# A nanobody against the small subunit of assimilatory nitrite reductase

How can a binder cover exposed hydrophobic side chains when charged groups lie right beside them? This site on the small subunit of bacterial assimilatory nitrite reductase [NAD(P)H] mixes leucines and valines with lysines, arginines and glutamates, and burying a charge without a partner is costly.

Target sequence: MEALENAVSDLNVTPVWKRLCLMEEIPRLGSRVVKSSAGDLAVFRTADDEVFAVHDKCPHKGGPLSQGIVHGRSVTCPLHSWKIDLTTGQAQAPDVGCTKPFRVKVEDGLVWLALG

Starting nanobody: DVQLVESGGGLVQAGGSLRLSCAASGFTFSTYTMYWGRQAPGKGREWVSGIRGDKGVTAYASSVKGRFTISRDNAKNTLYLQMNNLKPEDTALYYCVKDNYPPGSRTFYVDGEDYWGQGTQVTVSS

Backbone model:
């Protein structure tokens, strides 16, 4: 049974979605810190009610991205004004570096997060 | 002590309706977001619906949207789930779930920090 379980599950890897919160608990153009087994994450909500999740750590010097300013689909790090693309977790040119993105979705006002 | 006691489950034919209730005690019910979850036989726990304390925000899993309605009566400390047009795949143990964060929290924790009740069984026959 173990081999069957592994083979069937692995063929169509589906993320394990965990309930996080109602979307209204995340301010527009803002964020919330999420404590997890994968470390601290920042979950952002854009003006258009898109959500994005990245490690809550700027790639430059580790400043908390959750305290940054959201612009479109980017966040500006509070320490040195690096702009991080929330869709990829990558610093925008001319800066170089990335923070890990996590899959996150909104379904009918409920936010779901995948850690793996 | 937080207590969540679900009731209203039972056996129903496909297409039928049930109304679940959850009596809550041991916390300030009206301020916390509440959820319904369920677990089908042999499956993991699945979130069904949620409602904020001020009743202004509700959310539904796509599998139940349009058929289920979450509501609450803050004066009676009771959470409800009206389930219409029930299908055999809705068969599950249904749980009342209390969000573990205080109102207005800036920090959340993922699953496992919520308080879950004992559940009420819903069985939908074809």
């Amino acid at each position: 049974m173990e081999a069957l379980e592994n083979a069937v599950s692995d063929l169509n890897v589906t993320p394990v979605w965990k309930r996080l919160c109602l979307m209204e608990e995340i301010p527009r153009l803002g964020s919330r810190v999420v404590k997890s087994s994968a470390g601290d994450l920042a979950v952002f909500r854009t003006a258009d009610d898109e959500v994005f999740a990245v490690h809550d750590k700027c790639p430059h010097k580790g400043g908390p991205l959750s305290q940054g300013i959201v612009h479109g689909r980017s966040v500006t790090c509070p320490l040195h004004s690096w702009k991080i693309d929330l869709t990829t977790g990558q610093a925008q040119a001319p800066d170089v570096g990335c923070t890990k993105p996590f899959r996150v979705k909104v379904e009918d006002g409920l936010v779901w997060l995948a850690l793996g | 002590d937080v207590q969540l006691v679900e009731s209203g489950g039972g056996l129903v034919q496909a297409g039928g309706s049930l109304r679940l209730s959850c009596a809550a005690s041991g916390f300030t019910f009206s301020t916390y977001t509440m959820y319904w979850g369920r677990q089908a036989p042999g499956k993991g726990r699945e979130w069904v619906s949620g409602i904020r304390g001020d009743k202004g925000v509700t959310a539904y899993a796509s599998s139940v949207k349009g058929r289920f309605t979450i509501s609450r009566d803050n004066a009676k400390n009771t959470l409800y789930l009206q389930m219409n047009n029930l299908k055999p795949e809705d068969t599950a143990l249904y749980y009342c779930v209390k969000d573990n964060y205080p109102p207005g929290s800036r920090t959340f924790y993922v699953d496992g920090e919520d308080y879950w009740g004992q559940g009420t069984q819903v069985t939908v026959s074809s």

All structures and outcomes here came from computation, with nothing measured by experiment. Numbering is sequential along each chain and follows no antibody scheme. Each mutant was built on the best nanobody so far, called the reference, and compared with it.

## CDR3 along the target's strand

The first mutant carried Thr33→Ile/Thr58→Asp/Phe108→Gly. Thr33 had touched target Leu22, while Thr58 had no steady partner. Phe108 had rested against target Cys21, Glu25 and Arg32, its backbone hydrogen-bonded to Val33 and Lys35.

Against the target, this form was predicted to perform worse than the reference. It could not be placed with confidence. Losing the ring may have mattered, but that substitution was not isolated.

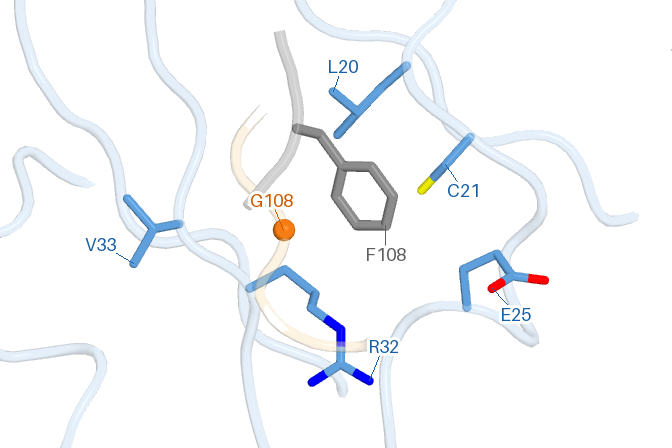
Phe108→Gly is laid onto the earlier pose, with the old side chain gray, the new residue orange, and target residues including Cys21, Glu25 and Arg32 blue. The close-ups each come from a single predicted structure, whose polar contacts are dashed; some don't hold up in repeat predictions, and the text doesn't count them.

Ser105→Ala/Arg106→Gly/Phe108→Tyr changed the same ring, along with a serine that had a backbone hydrogen bond to target Arg32 and an arginine paired with the backbone of target Val33. This form was expected to grip less tightly. No reliable pose emerged, so the cause remained open.

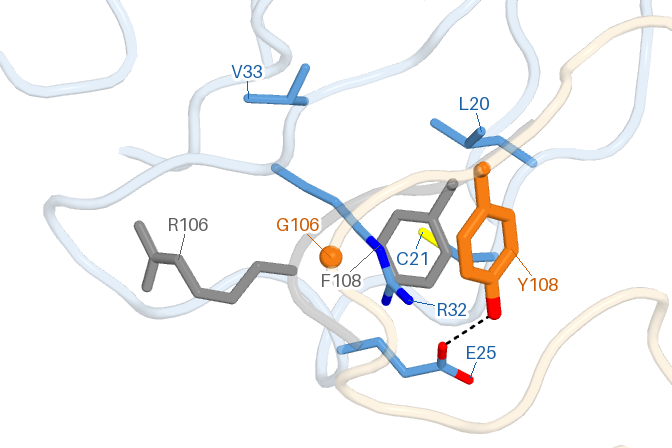
Phe108→Tyr/Arg106→Gly is shown with target Glu25, Arg32 and Val33.

Phe108→Tyr alone added a hydroxyl to the ring beside target Cys21, Glu25 and Arg32. The predicted affinity declined. The binding geometry was uncertain, but in these surroundings the hydroxyl may have lacked a well-placed partner.

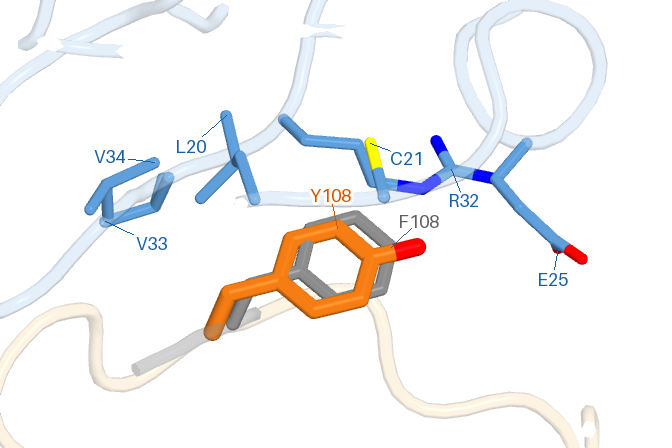
Phe108→Tyr is shown among target Leu20, Cys21, Glu25 and Arg32.

Val57→Phe/Thr107→Tyr/Phe108→Trp enlarged that ring, a CDR2 contact with target Glu24, and a CDR3 contact with target Val33 and Lys35. The computed outcome for engagement was a loss. Crowding was a plausible cause, though there was no trustworthy pose to confirm it.

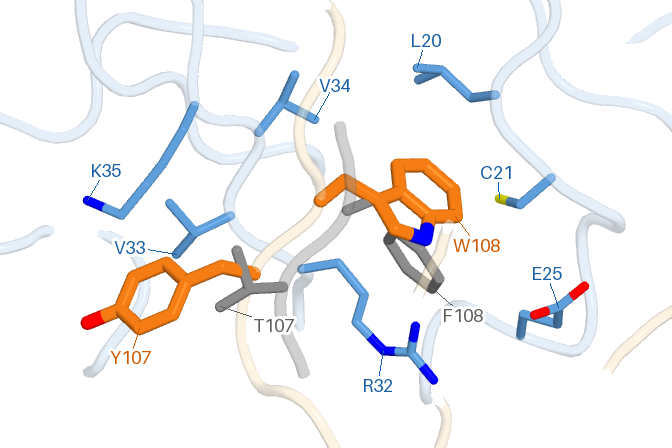
Phe108→Trp/Thr107→Tyr appears beside target Arg32, Val33 and Lys35.

## The flanking contacts of CDR3 and CDR1

In Asn100→Gln/Ser105→Thr/Asp111→Glu, each side chain gained one carbon. Asn100 had no steady contact, Ser105 had bonded to target Arg32, and Asp111 had leaned on target Lys18. In short, worse binding was predicted. Conservative as the substitutions were, the model no longer settled on a pose.

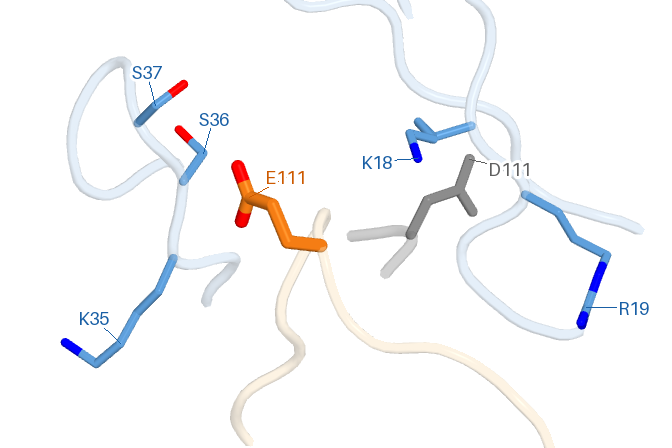
Asp111→Glu is shown near target Lys18, Ser36 and Ser37.

Tyr35→Phe/Thr107→Asn/Asp111→Ala altered the contacts with target Val33, Lys35 and Lys18, plus a CDR1 tyrosine that touched target Leu110 and hydrogen-bonded to Arg19. This form performed worse than the reference in the calculation. Its placement was uncertain, although phenylalanine necessarily lacked the hydroxyl for such a bond.

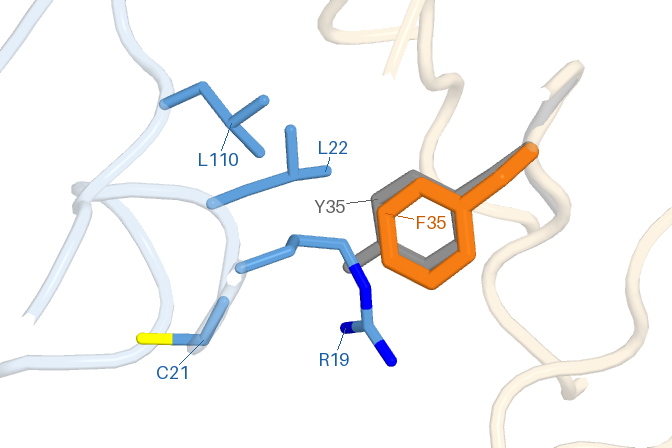
Tyr35→Phe is laid onto the earlier pose beside target Arg19, Leu22 and Leu110.

## The acidic helix and the hydrophobic patch

Arg52→Tyr/Val57→Ala/Phe108→Tyr/Val110→Ile spanned two loops. In CDR2, Arg52 had touched target Leu22 and formed a salt bridge with Glu25, and Val57 had met target Glu24. In CDR3, Phe108 had lain along the strand, and Val110 against target Lys18 and Val34.

This form was predicted to grip far more tightly and became the reference. Tyr52 lay against target Glu24 and Glu25, and Ala57 kept the Glu24 contact. Tyr108 and the unchanged Thr33 both hydrogen-bonded to target Glu25. Ile110 kept valine's partners, reached target Leu20, Ser36 and Leu115, and paired its backbone with Lys35.

Since Phe108→Tyr had been unfavorable alone, either its companions outweighed it or they changed its surroundings. Perhaps removing Arg52 freed target Glu25 to accept hydroxyls while isoleucine filled the hydrophobic patch more fully.

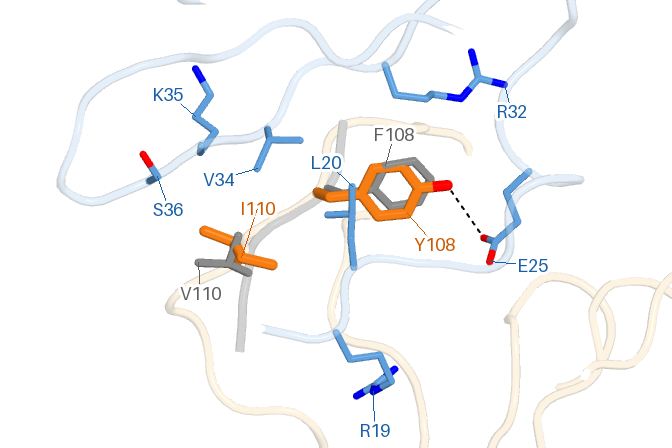
Phe108→Tyr/Val110→Ile is shown with target Leu20, Glu25, Val34 and Lys35.

Tyr35→Ile/Val97→Gln/Ile110→Tyr/Asp111→Ser replaced the tyrosine on target Arg19, a valine with no steady contact, and the isoleucine in the patch. Asp111 by then had a salt bridge to target Lys18 and hydrogen bonds to Ser37. Predicted affinity declined sharply. No dependable complex was obtained, but lost polar partners and an oversized ring were both possible causes.

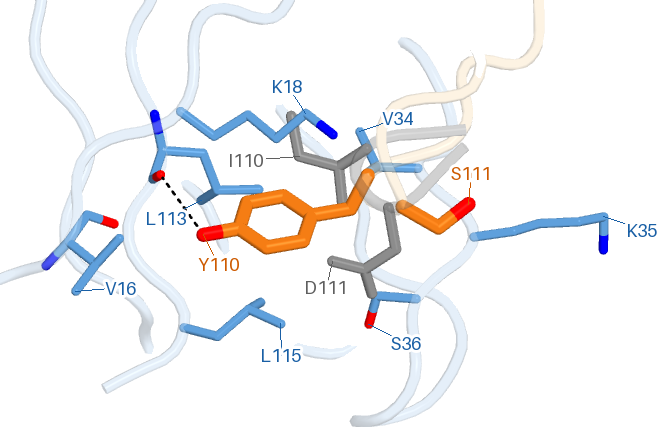
Ile110→Tyr/Asp111→Ser appears with target Lys18, Val34 and Leu115.

Tyr35→Met/Gly50→Val/Ala59→Arg/Thr107→Leu again changed the residues facing target Arg19, Val33 and Lys35. In CDR2, Gly50 had grazed target Leu22 and Ala59 had sat against target Gly109. The modelled outcome was a large loss of engagement. The pose was unresolved, possibly because the two small CDR2 positions had little spare room.

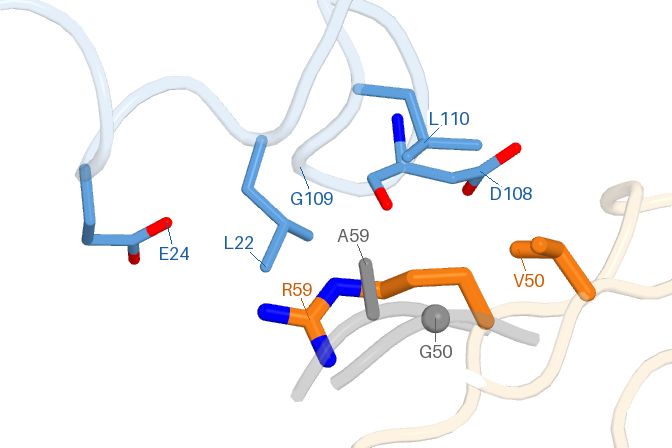
Ala59→Arg/Gly50→Val is shown near target Leu22, Gly109 and Leu110.

## Around target Arg32 and Glu25

Arg106→Trp replaced a side chain that had rested on target Arg32 despite their like charges. In brief, the prediction was weaker binding. Tryptophan only brushed target Ser31, Arg32 and Val33, suggesting that lost packing outweighed any relief from repulsion.

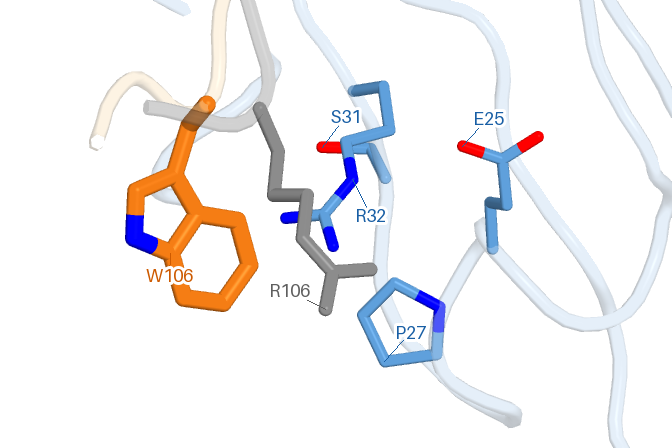
Arg106→Trp is shown beside target Ser31 and Arg32.

Thr33→Met changed the CDR1 residue that touched target Leu22 and hydrogen-bonded to Glu25. This form was computed to perform far worse than the reference. It had no convincing placement. Methionine lacks the hydroxyl and is longer, so it probably sacrificed the bond and may also have crowded the site.

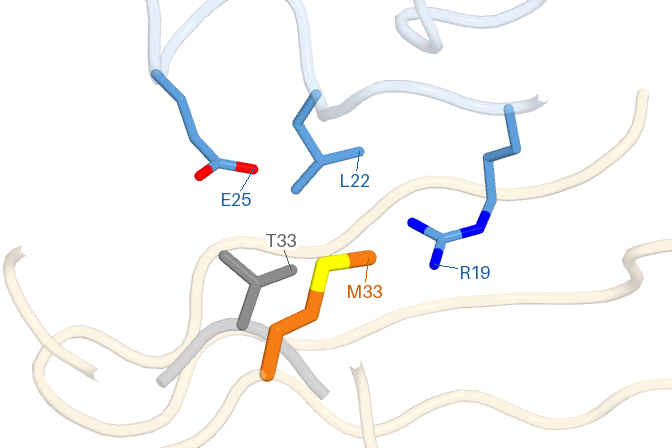
Thr33→Met appears with target Arg19, Leu22 and Glu25.

Asp99→Pro removed a CDR3 carboxylate that formed a salt bridge with target Arg19 but also lay near Glu25. This form was predicted to grip more tightly and became the reference.

Pro99 made no steady contact, but binder Tyr101 gained a hydrogen bond to the backbone of target Leu20, and Ser105 a backbone hydrogen bond to target Arg32. Reduced repulsion or a stiffer loop may have repaid the lost salt bridge.

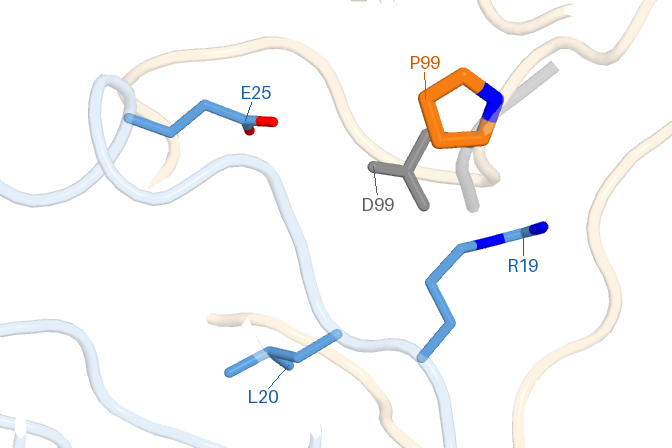
Asp99→Pro is shown with target Arg19, Leu20 and Glu25.

## The rim and the central strand

In Tyr52→His/Tyr109→Gln/Asp111→Glu, Tyr52 had covered target Glu24 and Glu25, Tyr109 had touched target Lys35, and Asp111 had bonded to target Lys18 and Ser37. Predicted affinity held about steady, and the reference was kept.

His52 retained target Glu25 and Gln109 retained target Lys35. Glu111 lost the salt bridge but lay against target Ser36, Ser37 and Leu115, still hydrogen-bonding to Ser37. Gains and losses may have cancelled.

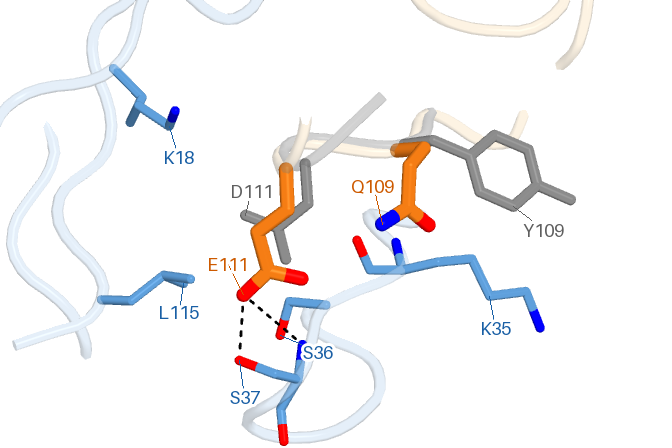
Asp111→Glu/Tyr109→Gln appears with target Lys18, Lys35 and Ser37.

Tyr35→Lys/Arg106→Tyr/Tyr108→Arg replaced a ring then touching target Arg19 and Leu22, and two residues whose backbones paired with the strand at target Val33. The computed result for engagement was a large loss.

The nanobody adopted a different pose. Its Lys35 had no steady partner, Tyr106 met target Ser31, Val33, Ser66 and Gln67, and Arg108 reached target Gln67 and Ile69. New positive charges near target Arg19 and Arg32 may have disfavored the earlier arrangement.

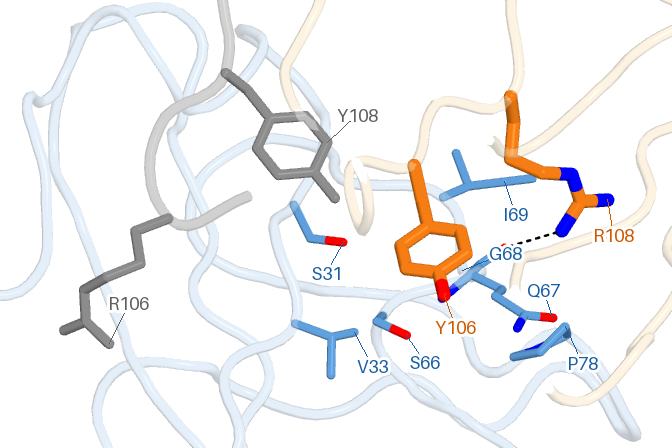
Tyr108→Arg/Arg106→Tyr is shown with target Ser31, Gln67 and Ile69, with the old binder laid onto the new pose.

Asp54→Glu/Lys55→Thr/Pro102→Asp changed CDR2 and CDR3 residues that had no steady target contact. Put briefly, much better binding was predicted, and this mutant became the reference.

The new residues made no steady contacts either. Elsewhere, binder Arg106, Thr107 and Tyr108 gained packing against target Arg32, Val33 and Glu25 respectively, while binder Tyr101, Ser105 and Arg106 lost hydrogen bonds. These shifts did not clearly explain the gain. Loop shape or a more negative overall charge may have contributed.

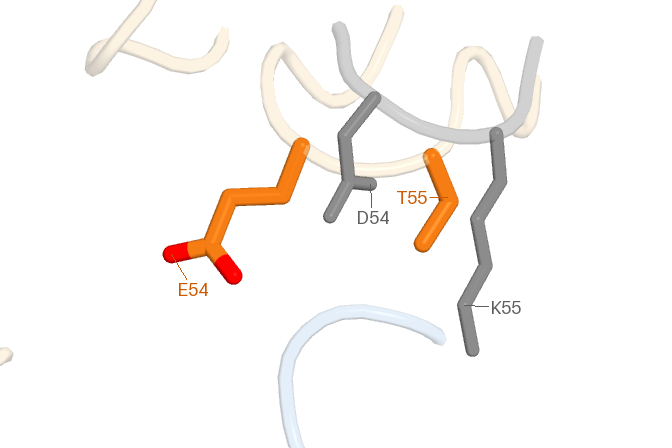
Asp54→Glu/Lys55→Thr is shown with no target residue close enough to draw.

Gly50→Leu/Arg106→Ser/Ile110→Thr/Asp111→Met changed the residues facing target Leu22, Arg32, the hydrophobic patch, and Lys18 with Ser37, respectively. This form was predicted to perform far worse than the reference. It could not be positioned reliably. A polar threonine in the patch and the missing carboxylate were among the plausible causes.

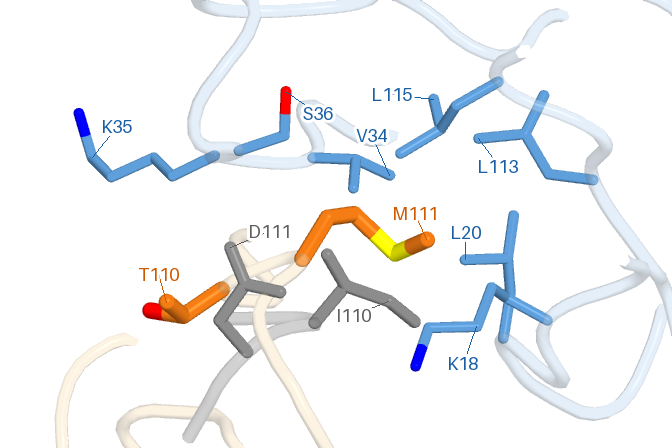
Asp111→Met/Ile110→Thr appears with target Lys18, Leu20, Val34 and Leu115.

Ala57→Pro/Tyr108→Phe/Tyr109→Thr/Ile110→Val altered contacts with target Glu24, Glu25, Lys35 and the patch, respectively. This form was expected to grip far less tightly.

Pro57 still touched target Glu24, but binder Tyr52 no longer did. Phe108 kept its packing without the hydrogen bond to target Glu25, and Thr109 only grazed target Lys35. Val110 gained target Leu113 but lost Lys18 and Leu20. Backbone pairing survived, which suggested that the side chains made the difference.

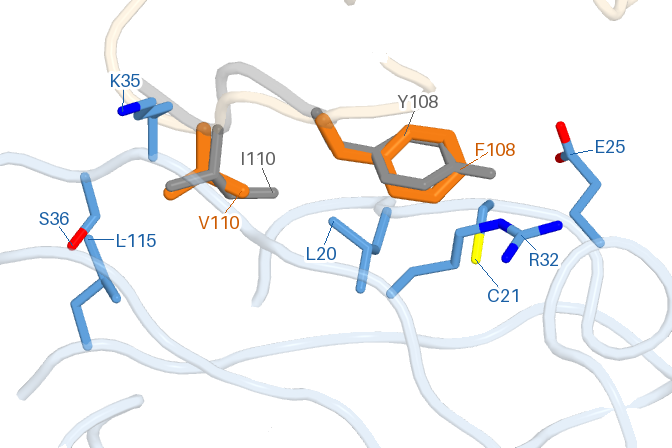
Tyr108→Phe/Ile110→Val is shown with target Leu20, Glu25, Lys35 and Leu115.

## The whole interface

The best design carried Arg52→Tyr/Asp54→Glu/Lys55→Thr/Val57→Ala/Asp99→Pro/Pro102→Asp/Phe108→Tyr/Val110→Ile. It was predicted to bind far better than the starting nanobody, through a confidently modelled interface.

Final sequence: DVQLVESGGGLVQAGGSLRLSCAASGFTFSTYTMYWGRQAPGKGREWVSGIYGETGATAYASSVKGRFTISRDNAKNTLYLQMNNLKPEDTALYYCVKPNYDPGSRTYYIDGEDYWGQGTQVTVSS

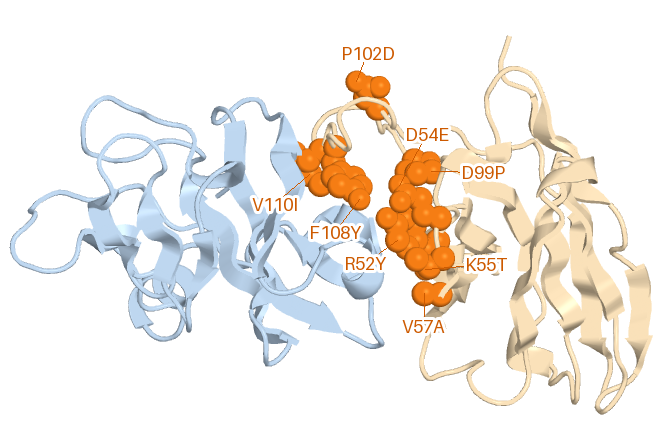
The final complex is shown with the target pale blue, the binder pale orange, and side chains that differ from the start as orange spheres.

The predictions favored a CDR3 whose backbone paired with target Val33 and Lys35. Along it, binder Tyr108 offered a ring and a hydroxyl to target Glu25, Ile110 filled the patch at target Leu20, Val34 and Leu115, and Asp111 met target Lys18 and Ser37. Tyrosine at 108 was favored only in company with other substitutions.

Around this core, they favored a small hydroxyl-bearing residue at binder position 33 and a ring at 52, both facing target Glu25, with binder Tyr35 and Asp114 holding target Arg19. Proline was preferred to aspartate at binder position 99, and loop positions without direct contacts also mattered.

They disfavored methionine at binder position 33 and tryptophan at 106. Less certainly, because those substitutions came in groups, they also argued against replacing Tyr35, adding bulk at 50 or 59, and putting a polar or aromatic side chain at 110.